# A nanobody against a Piscirickettsiaceae HPt domain

The target is an HPt domain-containing protein from Piscirickettsiaceae, and the sequence shown may be just one domain of it.

Target: MTHPTLEKPTLDELFELLDGDLDAILTPFLEQLPKLINDILLGMEAQQAAAVFHAAHTLKSSAANIGGLQLSETSRQIEALGKADELDQVAPLLPQLEKQAADLEQAISDYMANR

Starting nanobody: QVQLQESGGGLVQAGGSLRLSCAASGSEFEVFPMGWYRQAPGKEREFVAGISIDTGDLYADSVKGRFTISRDNAKNTVYLQMNSLKPEDTAVYYCAVRNRSNVGPSSPKRLDYYYWGQGTQVTVSS

The starting design lies across a helical face of the target. From CDR2, Ser52 hydrogen-bonds to target Asp39, Asp54 sits near that same negative charge, and Leu58 covers target Leu42, Ala46 and Ala51. Framework residues Tyr37 and Phe47 meet target Glu45, while Arg98 in CDR3 forms a salt bridge with target Glu98.

Numbering is sequential along each chain, with no antibody scheme, and all edits are to the binder. Every structure and binding effect here is computed, and none is an experimental measurement.

## CDR3 and the middle of CDR2

Round 1 introduces S101Y in CDR3, and predicted binding is improved. The serine has no lasting contact, whereas the tyrosine reaches target Pro34, Ile37, Ala101 and Ala102 and hydrogen-bonds to target Glu105. A ring with a polar tip plausibly suits this nonpolar patch with an acid at its edge. The binder moves a little, and its Asn102 and Val103 also make contact. This becomes the best design so far.

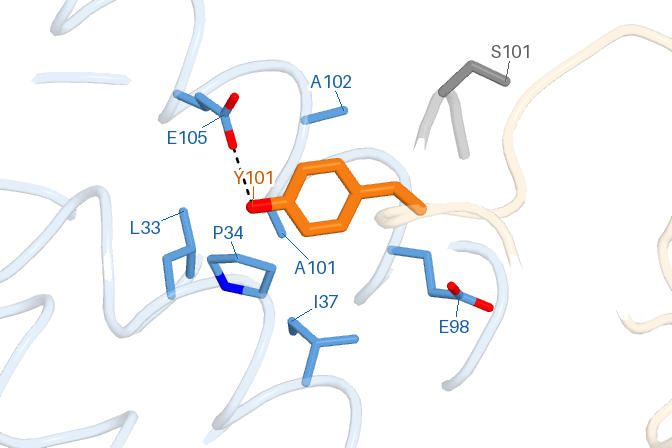
S101Y near target Pro34, Ile37 and Glu105, with the old side chain gray, the new one orange and target residues blue. In every panel, a dashed line is a polar contact in that particular model; only those that persist from model to model count as bonds in the text.

Round 2 pairs T55S in CDR2 with R98I in CDR3, and the variant is expected to be a much weaker binder. Ser55 loses the threonine's contact with target His54, and Ile98 cannot keep the salt bridge to target Glu98. Binder Arg100 takes over that bridge but leaves target Glu105. The net loss of a charge pair may matter, though neither edit is tested alone.

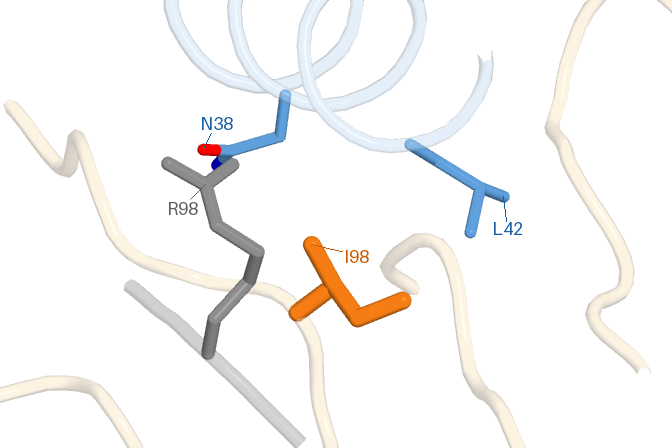
R98I beside target Asn38 and Leu42.

Round 3 combines S52R in CDR2 with Y101H and R110E in CDR3, and predicted binding is reduced. Arg52 rests against target Asp39 without the serine's hydrogen bond, and Glu110 loses the arginine's faint contacts. His101 keeps none of the tyrosine's interactions as the binder shifts, which is a plausible part of the cost.

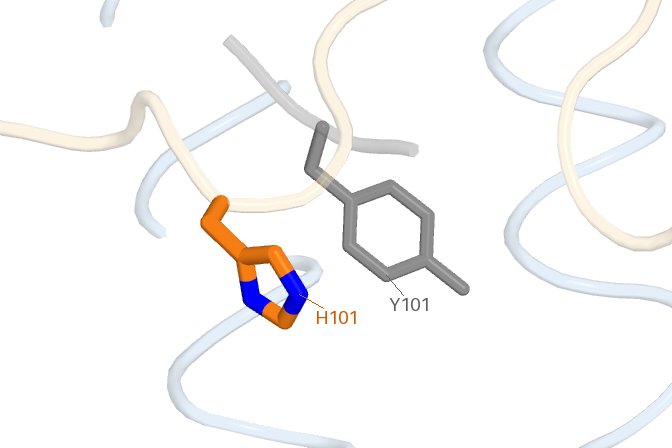
Y101H, with no target residue near enough to be drawn.

## Charged positions and CDR1

In round 4, D54R and R100I together are predicted to be severely damaging. In the best design so far, binder Asp54 hydrogen-bonds to target Asp39, His54 and Thr58, while binder Arg100 touches target Pro34 and pairs with target Glu105. Relieving the like-charge encounter with Asp39 looks attractive, but the variant cannot be placed reliably, so its contacts offer no explanation.

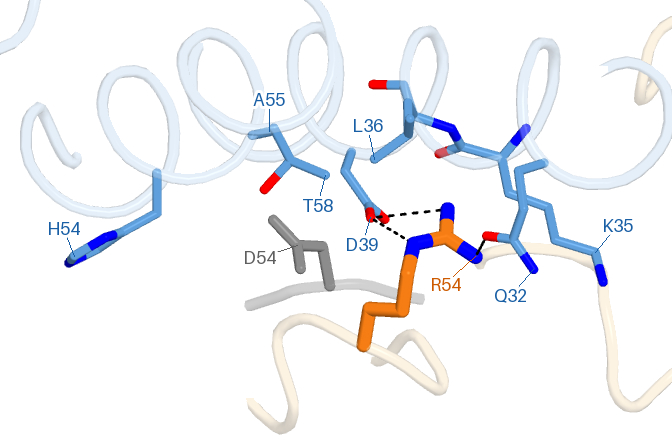
D54R among target Lys35, Asp39, His54 and Thr58.

Round 5 makes R100S and Y101R, leaving the design less likely to bind, by the model. The salt bridge to target Glu105 passes from binder position 100 to 101. However, Ser100 only grazes target Pro34, and Arg101 lacks the ring's nonpolar contacts. A new hydrogen bond from binder Tyr114 to target Glu45 apparently does not compensate.

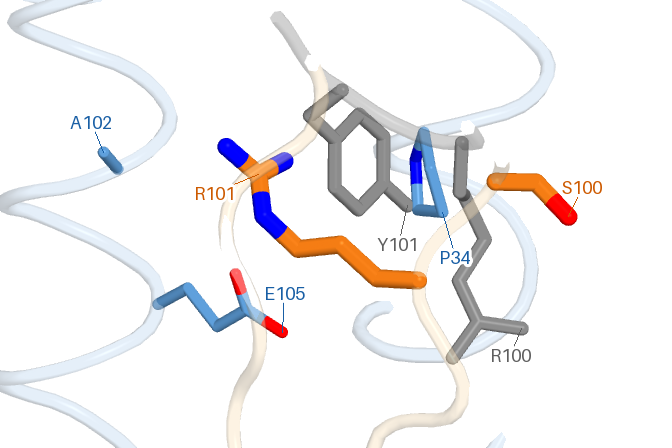
Y101R and R100S near target Pro34, Ala102 and Glu105.

Round 6 brings P33N in CDR1 together with R100G, a pair predicted to be advantageous. Asn33 hydrogen-bonds to target Asn38, which proline could only lie against. Gly100 gives up the bridge to target Glu105. As the binder resettles, its Asp54 and the backbone of its Tyr101 also bond to target Asn38, while its Ser52 releases target Asp39. The network around Asn38 may outweigh the losses. Both edits join the best design so far.

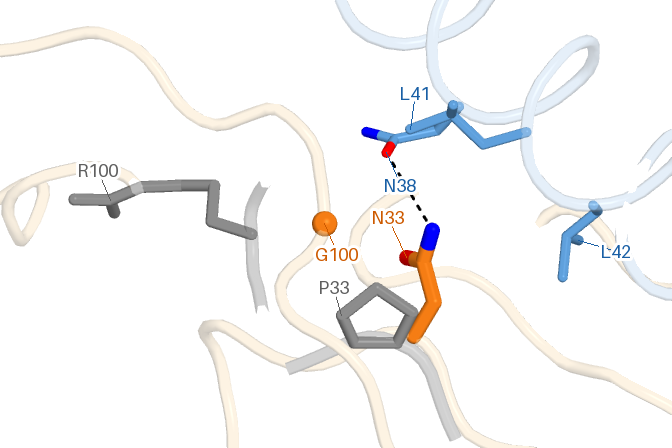
R100G and P33N near target Asn38, Leu41 and Leu42.

## Along CDR2 and the end of CDR3

Round 7 tries L58K with Y114I, which is predicted to impair binding greatly. Binder Leu58 normally covers target Leu42, Ala46, Gln48 and Ala51, and binder Tyr114 bonds to target Glu45. No reliable placement emerges. A charge on a mostly nonpolar patch and the loss of a hydrogen-bond donor are both possible causes.

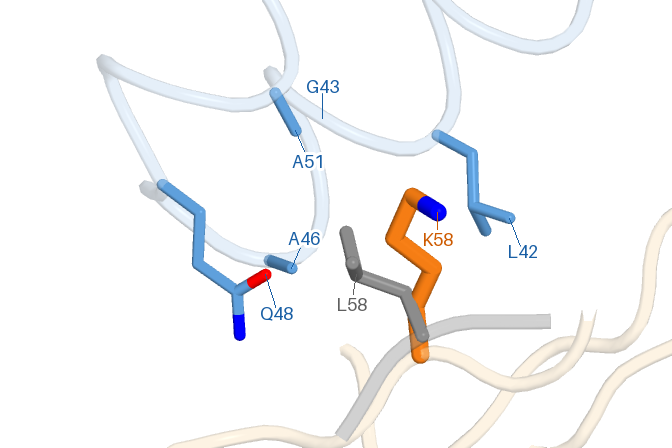
L58K beside target Leu42, Ala46, Gln48 and Ala51.

Round 8 tests D54S alone, and predicted binding is reduced. The serine still touches target Lys35 but hydrogen-bonds to target Asp39 in place of Asn38. The binder slides, and its Arg110 loses a salt bridge to target Glu98. The cost may lie in this rearrangement more than in the local exchange.

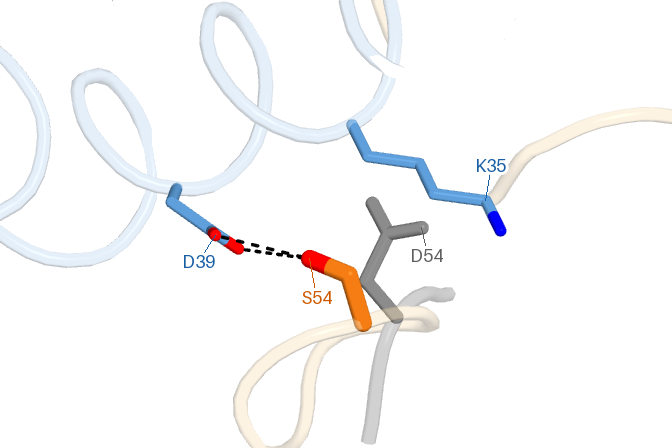
D54S next to target Lys35 and Asp39.

In round 9, D54G and Y114D are predicted to be tolerated, with essentially no change. Gly54 lets go of target Lys35 and Asn38, and Asp114 lets go of target Glu45, which binder Arg98 now lies against. The contacts do not explain why these losses cost so little, but neither original side chain seems indispensable. The edits are not kept.

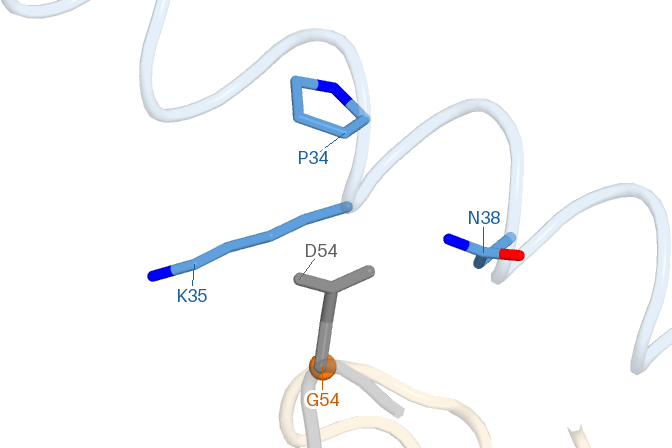
D54G near target Pro34, Lys35 and Asn38.

Round 10 makes the conservative CDR2 edit I51L, giving what is expected to be a weaker binder. Both side chains only brush the target, yet the binder shifts. Its Ser52 regains target Asp39, but its Asp54 leaves target Lys35 and Asn38, and its Arg98 loses a salt bridge to target Glu45. The effect is probably indirect, through the way the side chain supports the loop.

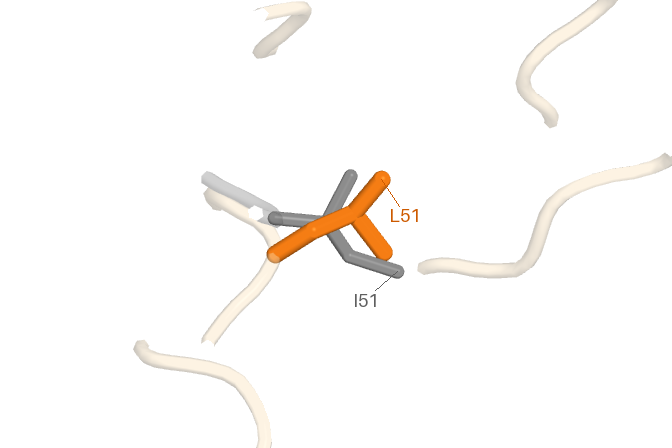
I51L, with no target residue within drawing range.

## The two nonpolar patches and their surroundings

Round 11 combines G50R in CDR2 with Y101K and V103P in CDR3, and predicted binding is sharply reduced. The edits put a long, charged side chain near target Leu42, remove the ring from target Pro34 and Ile37, and introduce a rigid proline where valine meets target Glu105. The model finds no dependable arrangement, so the causes cannot be separated.

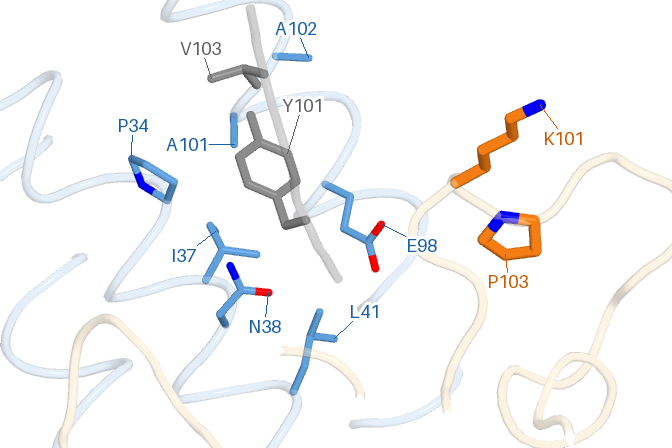
Y101K and V103P laid onto the earlier design's pose, near target Pro34, Ile37, Asn38 and Glu98.

Round 12 makes only Y101F, and the design is far less likely to bind, by the model. The ring still sits against target Pro34, Ile37, Ala101 and Ala102. Gone are the hydrogen bonds to target Glu105 and the backbone of target Ala102, along with the binder's backbone bond to target Asn38. Since only a hydroxyl is removed, polar anchoring seems crucial here.

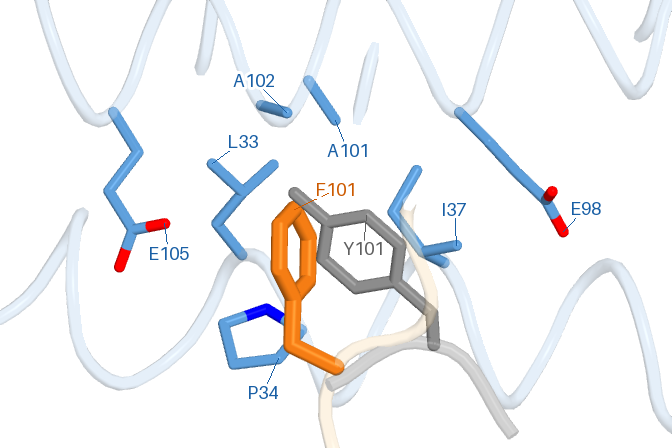
Y101F among target Leu33, Pro34, Ile37, Ala102 and Glu105.

In round 13, S52G with L58R is predicted to be highly damaging. Binder Ser52 has only marginal contacts at this stage, whereas binder Leu58 covers the patch around target Leu42 and Ala46. The variant has no trustworthy placement. The echo of round 7 suggests that position 58 dislikes a positive charge, although both rounds include a second edit.

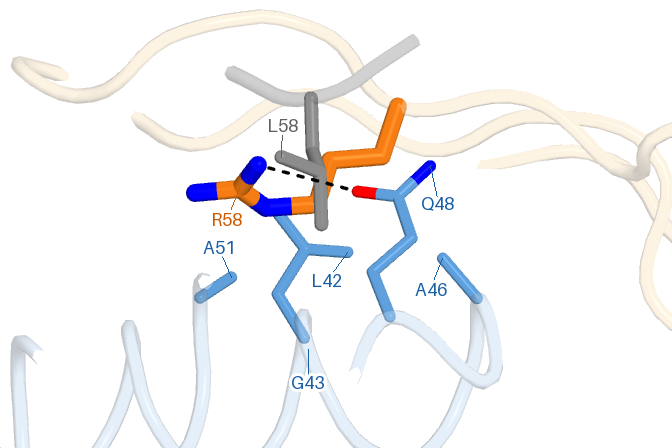
L58R beside target Leu42, Ala46, Gln48 and Ala51.

Round 14 joins D54S, Y101R and N102R, a set predicted to impair binding. The nanobody docks differently, with its Ser54 bonded to target Asp39 and touching target Ala55. Arg101 merely skims target Glu105, and Arg102, like the asparagine before it, finds no lasting partner. The tyrosine's contacts thus appear to be lost without a salt bridge in return.

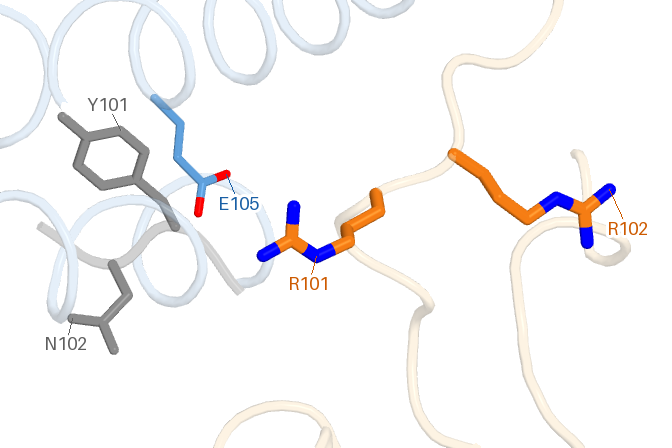
Y101R and N102R near target Glu105.

Round 15 combines G56L in CDR2 with Y101R and Y114W, and the result is expected to be a stronger binder. Leu56 lies against target Asp39 and Leu42, which glycine scarcely reaches. Arg101 trades the ring's contacts for a salt bridge to target Glu105, and Trp114 rests on target Glu45 without the tyrosine's hydrogen bond. The binder shifts, bringing its Phe32 onto target Pro34 and Asn38, while its Asp54 releases Asn38.

Y101R also appears in two variants with reduced predicted binding, so its value may depend on added nonpolar contact elsewhere. No edit can be credited alone, and all three enter the best design so far.

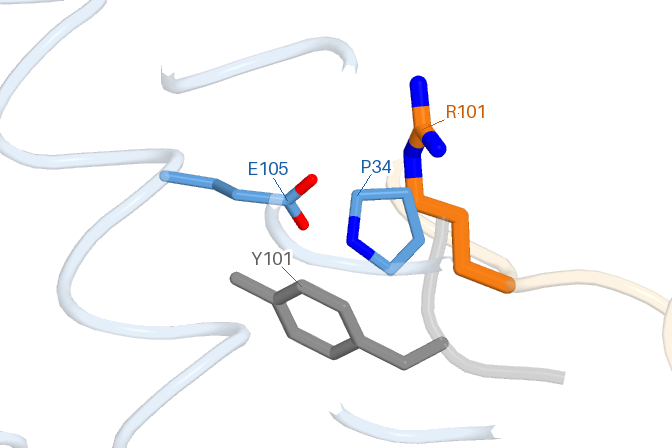
Y101R near target Pro34 and Glu105.

Round 16 makes F32Y in CDR1 with V103G and S107D in CDR3, and predicted binding is about unchanged. Tyr32 covers target Pro34, Lys35 and Asn38 just as phenylalanine does. Gly103 drops the valine's contact with target Glu105, and position 107 has no stable contact either way. These edits are not carried forward.

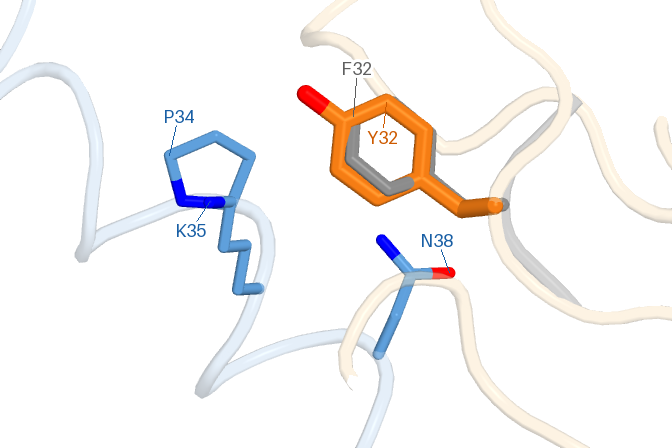
F32Y against target Pro34, Lys35 and Asn38.

## The interface as a whole

The best design overall comes from round 15 and differs from the start by P33N, G56L, R100G, S101R and Y114W. Its predicted binding is greatly improved over the starting design, though confidence in the modelled interface is only moderate.

Final nanobody: QVQLQESGGGLVQAGGSLRLSCAASGSEFEVFNMGWYRQAPGKEREFVAGISIDTLDLYADSVKGRFTISRDNAKNTVYLQMNSLKPEDTAVYYCAVRNGRNVGPSSPKRLDYWYWGQGTQVTVSS

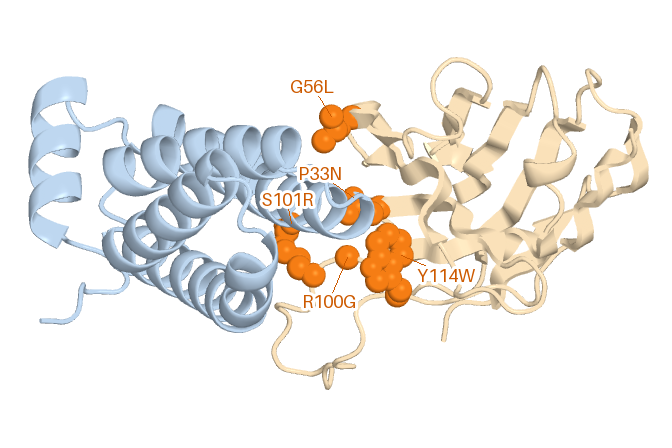
The final complex, with the target pale blue, the binder pale orange and side chains that differ from the start as orange spheres.

The predictions favor nonpolar cover over target Leu42, Ala46 and Ala51, supplied by binder Leu58 and Phe47, with Leu56 adding to it at Leu42. Target Asn38 suits a hydrogen-bonding partner such as binder Asn33, with an aromatic ring at binder position 32 alongside. The target's acids are met by binder Arg98 at Glu98, Ser52 at Asp39, and Tyr37 and Trp114 at Glu45.

At binder position 101, the predictions favor a long side chain with a polar tip that reaches target Glu105: tyrosine, or arginine in a suitable setting. They argue against Y101F, I51L and D54S, each tested alone. From combined edits, and so less firmly, they also argue against removing binder Arg98 or placing a positive charge at binder position 50, 52, 54 or 58.